# Designing a nanobody against a glutathione S-transferase C-terminal domain protein

A cysteine, set beside a glycine in a helix, marks this binding site on a glutathione S-transferase C-terminal domain-containing protein from Gammaproteobacteria. The binder is a nanobody with three binding loops, CDR1 to CDR3. All structures and binding effects here are computed estimates that no experiment has tested.

Target sequence: MNILTPWAKASCSPPGERRWACLTRQALGDGMLDAAMLARYEGLVRHPKLQSEAWYKAQLEKIHAALDEIERQADILEALPLEIGTLTLGCALGYLDFRFPELDWRRDHPQAERWFAKFDHQPAMAATRPHV

Starting nanobody: EVQLVESGGGLVQPGGSLRLSCAASGRIDNTLLVGWYRQAPGKGRELVAGIIVFTDAAGYADSVKGRFTISRDNAKNTLYLQMNSLRPEDTAVYYCAFLIVDEEPQHGRIHFYWGQGTLVTVSS

Structure prediction before any mutation:
Amino acid sequence: MNILTPWAKASCSPPGERRWACLTRQALGDGMLDAAMLARYEGLVRHPKLQSEAWYKAQLEKIHAALDEIERQADILEALPLEIGTLTLGCALGYLDFRFPELDWRRDHPQAERWFAKFDHQPAMAATRPHV
Amino acid sequence: EVQLVESGGGLVQPGGSLRLSCAASGRIDNTLLVGWYRQAPGKGRELVAGIIVFTDAAGYADSVKGRFTISRDNAKNTLYLQMNSLRPEDTAVYYCAFLIVDEEPQHGRIHFYWGQGTLVTVSS
Repeated sequence: MNILTPWAKASCSPPGERRWACLTRQALGDGMLDAAMLARYEGLVRHPKLQSEAWYKAQLEKIHAALDEIERQADILEALPLEIGTLTLGCALGYLDFRFPELDWRRDHPQAERWFAKFDHQPAMAATRPHV
Repeated sequence: EVQLVESGGGLVQPGGSLRLSCAASGRIDNTLLVGWYRQAPGKGRELVAGIIVFTDAAGYADSVKGRFTISRDNAKNTLYLQMNSLRPEDTAVYYCAFLIVDEEPQHGRIHFYWGQGTLVTVSS
């Protein structure tokens, strides 16, 4: 697992006192992405008779907890520039739109939706076609 | 396997312009983030500009806003960085980076790929 090595080598964090908060947000986004990939593996790749509903639900619970935290922080996030912390959170939300559209994560997270709309460009989303 | 090849670096005078290119090849279908980082001598790598692929949203470090433009050409699998109004402080090795999800069962993880870098020197 090489997830931390490239990000740890990247000097993308804001300087000074905000560095810790930025790195914490990066970890939140990475954790959400990991949970989403594990849920996807369980649901689409693992043989149906070997699938664990409890394991799948545990991954969804991690995703929902991360969404709740983004919702709680949304006003702060709106004031932040694009940096490694906010970028990773944006990537994670974009991944949910791409692989988990049925999750409807915006329903209970309207503040996170408002913040994420800063990243939403209709032409880019239209260019991402459903797989058939 | 993913390969990233940067080009377009060189020596330029202050106030000049350069356009960097990053040609990507291999298994890049599930790319989440593409970006440019730079590393000045004796310093760590810093994010210069990035694009979140699913939204096509671009972002910039404060030190380059208004001077640099990130863009990409999906047909050519190429990432660009247009650098205008260059300053001596922009001197660095510039790296493109792709964050890619490998959804294979045995190898399913988040992978971060770097190119080998291209040197930009801004000097009178």

Numbering runs sequentially along each chain, without an antibody scheme. Each design is made from, and compared with, the best so far, called the incumbent.

## A58L

What happens when A58L enlarges a CDR2 side chain?

Predicted binding is about the same, so the starting nanobody remains the incumbent. The binder shifts position, but neither alanine nor leucine makes lasting contact with the target.

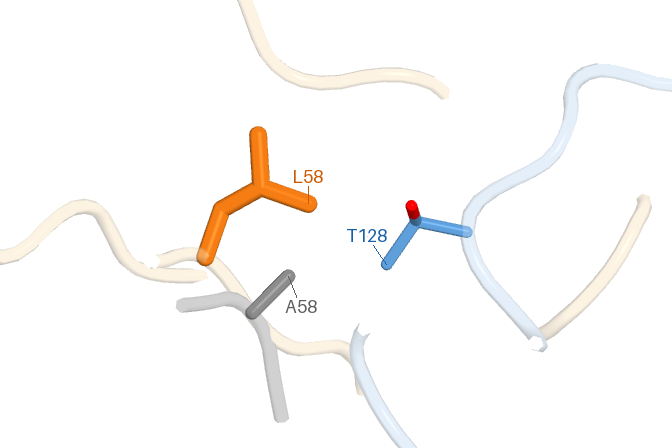
A58L near target Thr128, with the old side chain in gray, the new one in orange and the target in blue. The close-ups each come from a single predicted structure, whose polar contacts are dashed; the text goes by what most predictions agree on, which may be fewer bonds.

## I110R

How does I110R, which adds a positive charge to CDR3, fare?

It is computed to be favorable and is carried forward. Isoleucine lies against target Ile3, Leu33 and Met37. Arginine keeps the Leu33 and Met37 contacts and forms salt bridges with target Asp30 and Asp34. Its long stem probably serves the nonpolar patch while its charged tip complements the neighboring acids.

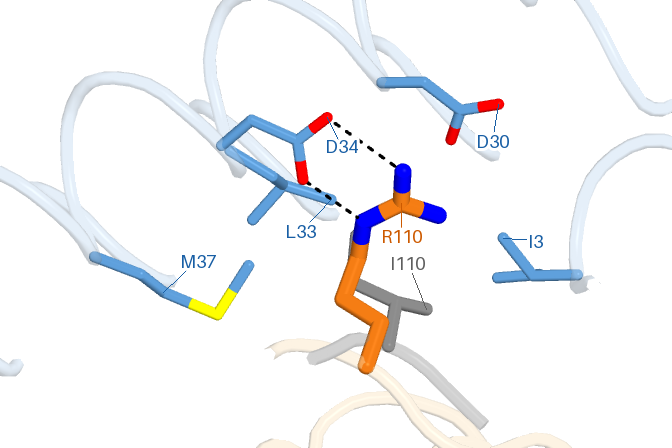
I110R with target Ile3, Asp30, Leu33, Asp34 and Met37.

## G59V

Does G59V in CDR2 make a difference?

It is computed to be roughly neutral and is not kept. Glycine only grazes target Leu82, whereas valine rests against Leu82 and Phe119. However, the binder moves and loses other contacts, including that of its Arg110 with target Met37, which may cancel the gain.

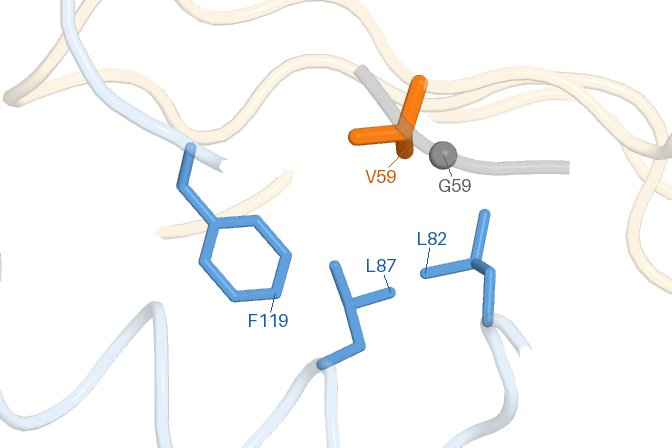
G59V with target Leu82, Leu87 and Phe119.

## A57L, L99Y and G108P

What comes of combining A57L in CDR2 with L99Y and G108P in CDR3?

This design is predicted to bind more tightly and becomes the incumbent. Where alanine meets only target Phe119, binder Leu57 also reaches Phe116 and His121. Binder Tyr99 replaces a glancing contact at target Trp7 with a hydrogen bond to Asp30. Binder Pro108 settles on target Met37, where glycine has no steady partner.

The pose changes, and binder Asn30 loses its hydrogen bond to target Arg99. Fuller packing and the new hydrogen bond plausibly outweigh that loss, but no single substitution can take the credit.

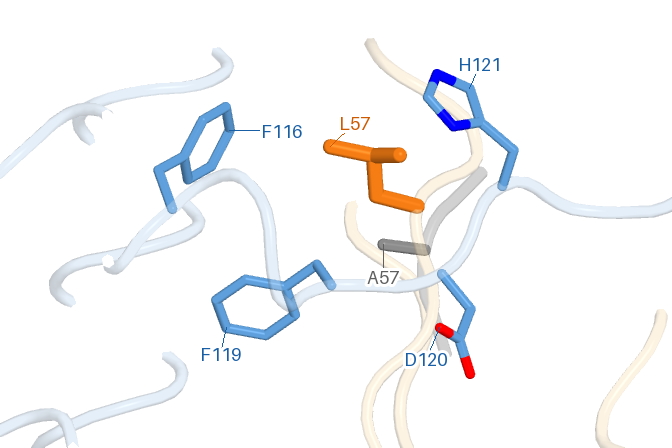
A57L with target Phe116, Phe119, Asp120 and His121.

## R110S

What if R110S puts a small polar residue in CDR3?

The design is predicted to bind much more weakly, so arginine stays. Serine loses the salt bridges to target Asp30 and Asp34 and merely brushes Met1, which suggests that charge pairing supplies much of arginine's value.

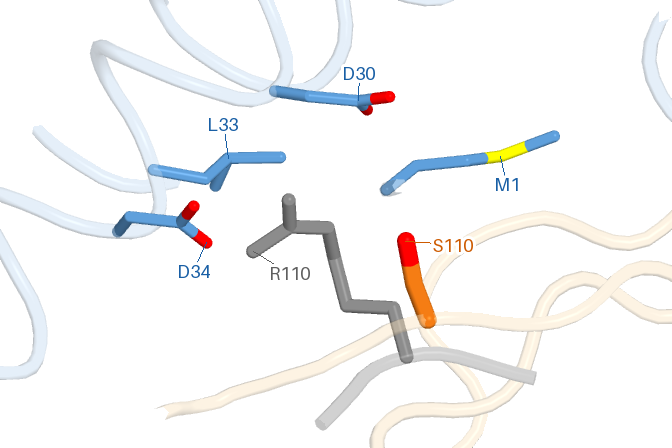
R110S with target Met1, Asp30, Leu33 and Asp34.

## P108Q

How does CDR3 respond to P108Q?

Computed binding hardly changes, and the incumbent stands. Proline sits against target Met37, while glutamine only skims Asp34, Met37 and Leu38. The proline ring therefore seems dispensable.

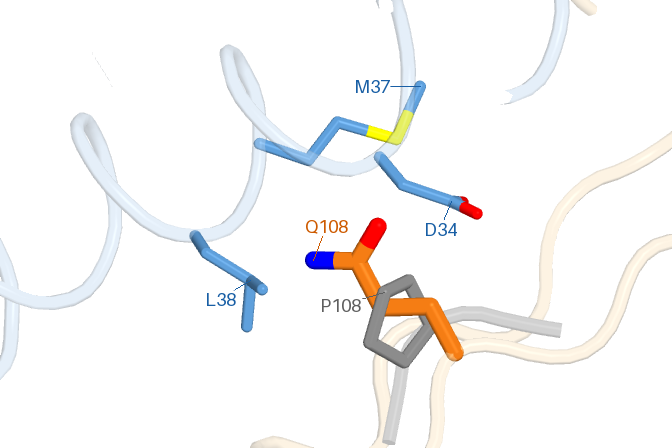
P108Q with target Asp34, Met37 and Leu38.

## F54W

What does the larger aromatic ring of F54W do in CDR2?

The substitution is computed to be unfavorable and is dropped. Either ring lies against target Tyr95 and Phe98, but with tryptophan other contacts disappear, including the salt bridge from binder Glu103 to target Arg99. The added bulk may disturb the interface without finding new partners.

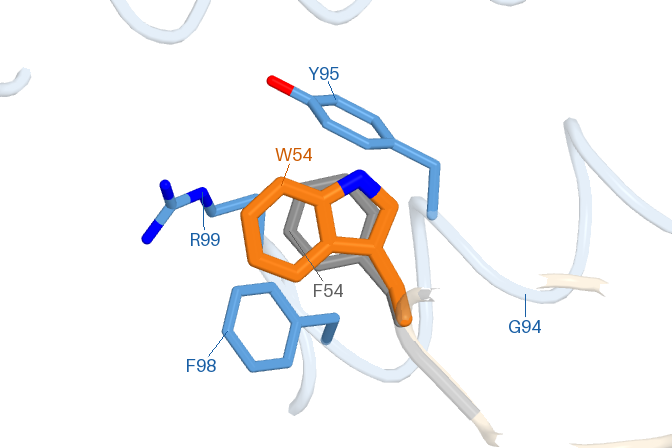
F54W with target Gly94, Tyr95, Phe98 and Arg99.

## R110P

What follows when R110P constrains the CDR3 backbone?

The nanobody is predicted to bind more weakly, and arginine is retained. Proline cannot form the salt bridges to target Asp30 and Asp34 and scarcely reaches them. The binder also shifts, separating its Glu103 from target Arg99 and its Pro105 from target Tyr41. As with serine, the missing charge is a likely cause.

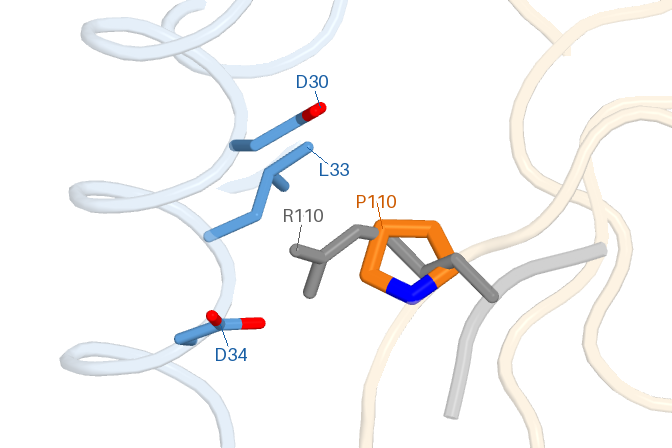
R110P with target Asp30, Leu33 and Asp34.

## F54V, D56G and P108F

How do F54V and D56G in CDR2 combine with P108F in CDR3?

Together they are computed to be about neutral, and none is kept. Binder Val54 retains target Phe98 but trades Tyr95 for Gly94. The backbone hydrogen bond from binder position 56 moves from target Gln122 to Ala124, and binder Phe108 touches target Tyr41 as well as Met37. Gains and losses may balance in the altered pose, though the individual effects cannot be separated.

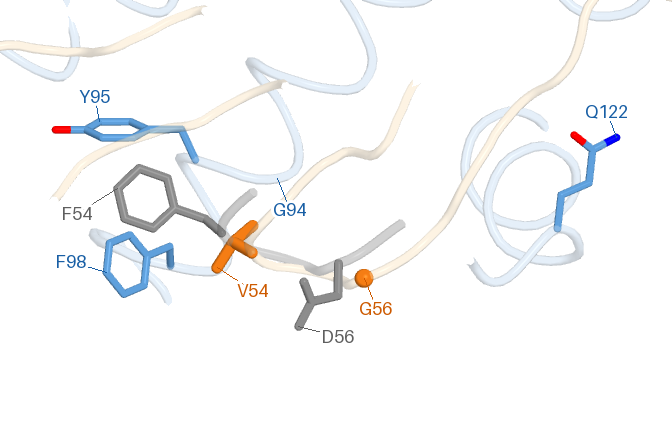
F54V and D56G with target Gly94, Tyr95, Phe98 and Gln122.

## L32F, I52T and D56R

What about L32F in CDR1 together with I52T and D56R in CDR2?

The combination is computed to be unfavorable, leaving the incumbent in place. Binder Phe32 adds target Met37 and Tyr95 to existing contacts with Leu33 and Cys91. Binder Arg56 preserves the backbone hydrogen bond to target Gln122. Binder Thr52 keeps target Cys91 but exchanges Gly90 and Phe119 for Leu87. Poorer nonpolar packing there could contribute, although any of the substitutions might be responsible.

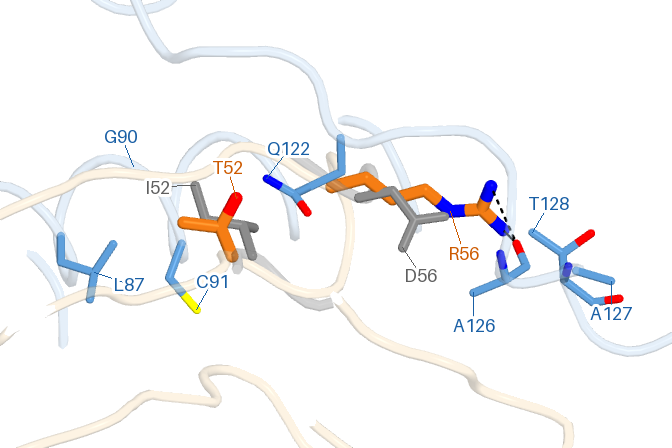
D56R and I52T with target residues including Leu87, Gly90, Cys91 and Gln122.

## I52S

What does I52S do on its own in CDR2?

This design is predicted to bind far more weakly and is set aside. Isoleucine spans target Gly90, Cys91 and Phe119, whereas serine meets only Leu87, and the binder repositions. In keeping with the threonine design, this spot appears to need a substantial nonpolar side chain.

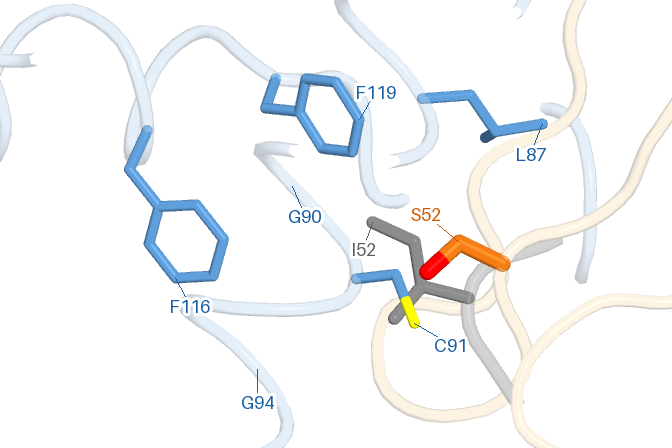
I52S with target Leu87, Gly90, Cys91, Gly94, Phe116 and Phe119.

## L57I

Does moving a side-chain branch, through L57I in CDR2, matter?

Yes, it is computed to be unfavorable, so leucine stays. Leucine fits against target Phe116, Phe119 and His121, while isoleucine touches Phe119 and Asp120. The pose moves, and binder Ala58 loses its backbone hydrogen bond to target Asp120. Branching next to the backbone probably suits this space less well.

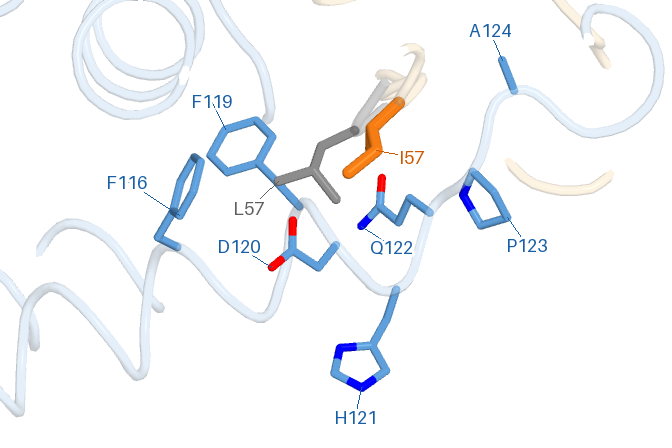
L57I with target residues including Phe116, Phe119, Asp120 and His121.

## A58R

How does a long, charged side chain fare in CDR2 with A58R?

The design is predicted to bind more weakly and is not adopted. In the incumbent, alanine makes a backbone hydrogen bond with target Asp120. Arginine loses it and only grazes target Phe119. That bond is absent from the starting design, which may explain why leucine is tolerated there.

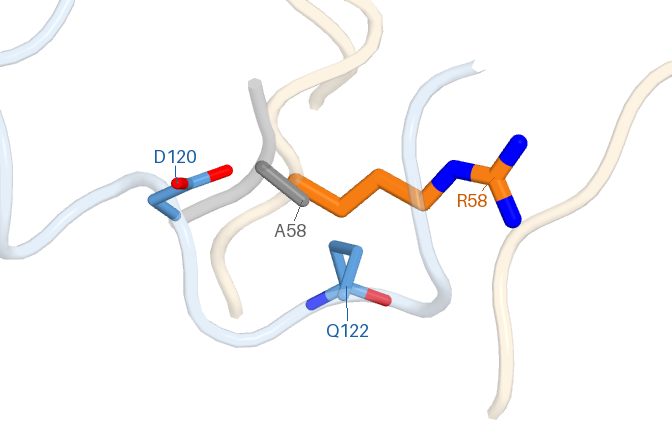
A58R with target Asp120 and Gln122.

## T55V

What happens when T55V swaps a hydroxyl for a methyl in CDR2?

The resulting design is predicted to bind more tightly and becomes the incumbent. Threonine and valine each rest on target Gly94, and binder Tyr37 loses touch with target Ser11, so the contacts do not explain the gain. Valine may simply be easier to bury against a helix.

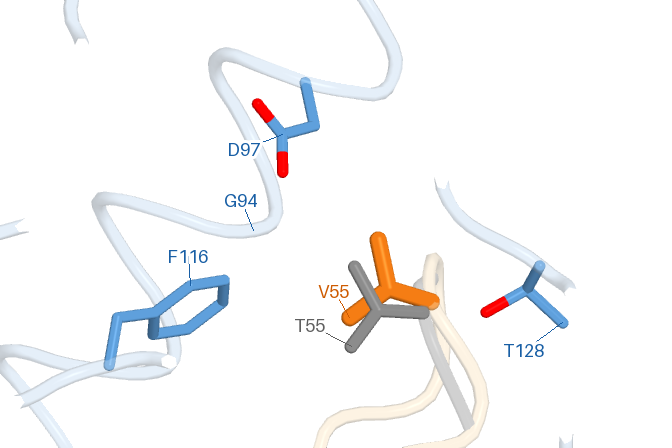
T55V with target Gly94, Asp97, Phe116 and Thr128.

## E104G

Does removing a CDR3 charge with E104G change anything?

Predicted binding is essentially unchanged, and glutamate stays. It has no persistent target contact, and glycine comes only faintly against target Tyr41, so little seems to depend on this side chain.

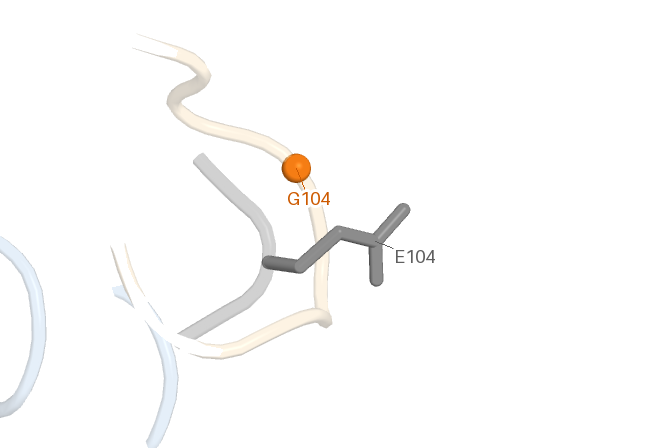
E104G, with no target residue near enough to draw.

## F112L

What is the effect of F112L, which removes an aromatic ring from CDR3?

It is computed to be unfavorable, and phenylalanine is retained. The ring leans on target Ile84, whereas leucine just brushes target Leu4. The smaller side chain probably cannot cover the same nonpolar surface.

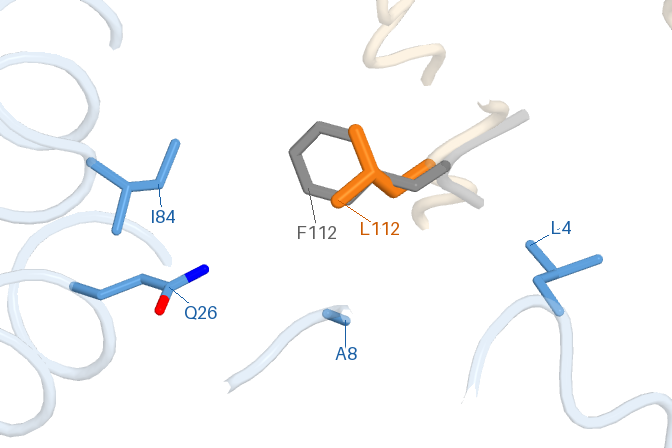
F112L with target Leu4, Ala8, Gln26 and Ile84.

## L33T

How does L33T, a smaller and more polar choice in CDR1, turn out?

The substitution is computed to be favorable and joins the incumbent. Like leucine, threonine contacts target Leu87 and Cys91, so its own partners offer no explanation. Binder framework residue Trp114 gains a contact with target Cys12, perhaps reflecting a subtly better fit.

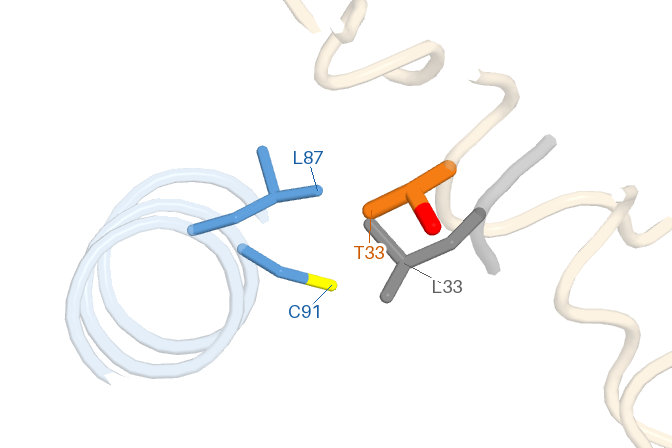
L33T with target Leu87 and Cys91.

## I51K

What if I51K brings a positive charge into CDR2?

The design is predicted to bind much more weakly, so isoleucine stays. Isoleucine lies against target Gln122, while lysine, in a changed pose, makes only passing contact with target Leu4. The charge may unsettle how CDR2 sits on the target.

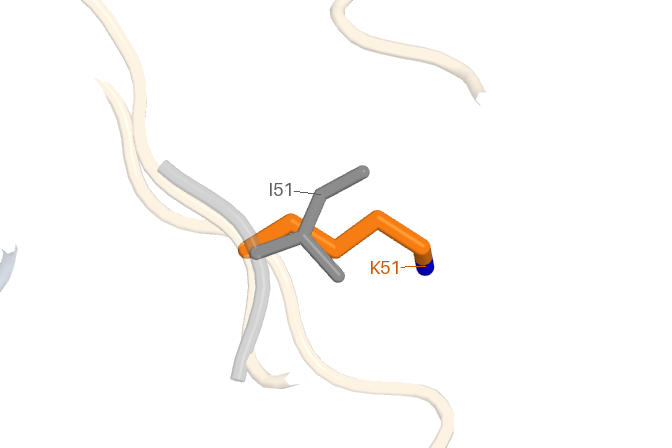
I51K with the old binder overlaid on the new pose and no target residue near enough to draw.

## What does this target want from a binder?

The best design overall carries L33T, T55V, A57L, L99Y, G108P and I110R. It is predicted to bind far more tightly than the starting nanobody, and its interface is modeled with confidence.

Final nanobody: EVQLVESGGGLVQPGGSLRLSCAASGRIDNTLTVGWYRQAPGKGRELVAGIIVFVDLAGYADSVKGRFTISRDNAKNTLYLQMNSLRPEDTAVYYCAFYIVDEEPQHPRRHFYWGQGTLVTVSS

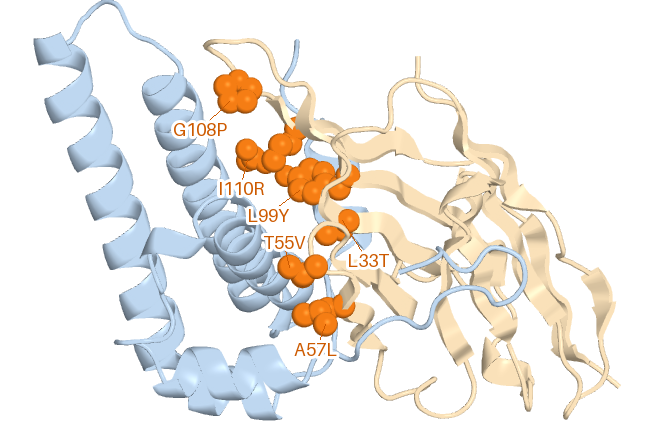
The whole final complex, with the target in pale blue, the binder in pale orange and side chains that differ from the start as orange spheres.

In the binder's CDR3, the predictions favor Arg110, whose charge pairs with target Asp30 and Asp34 while its stem covers target Leu33 and Met37. They also favor phenylalanine over leucine at position 112, although its contact with target Ile84 does not persist in the final model. Binder Tyr99 offers a hydrogen bond to target Asp30 but is never tested alone, and binder positions 104 and 108 appear tolerant.

In CDR2, the predictions favor closely fitted nonpolar side chains: Ile51 at target Gln122, Ile52 over target Gly90, Cys91 and Phe119, Phe54 against target Tyr95 and Phe98, Val55 on target Gly94, and Leu57 among target Phe116, Phe119 and His121. Backbone hydrogen bonds to target Asp120 and Gln122 accompany this packing. In CDR1, threonine is preferred to leucine at position 33.

The binder changes that the predictions discourage are losing arginine at 110, placing a small polar residue at 52, adding positive charge at 51 or 58, enlarging 54 to tryptophan and moving the branch at 57.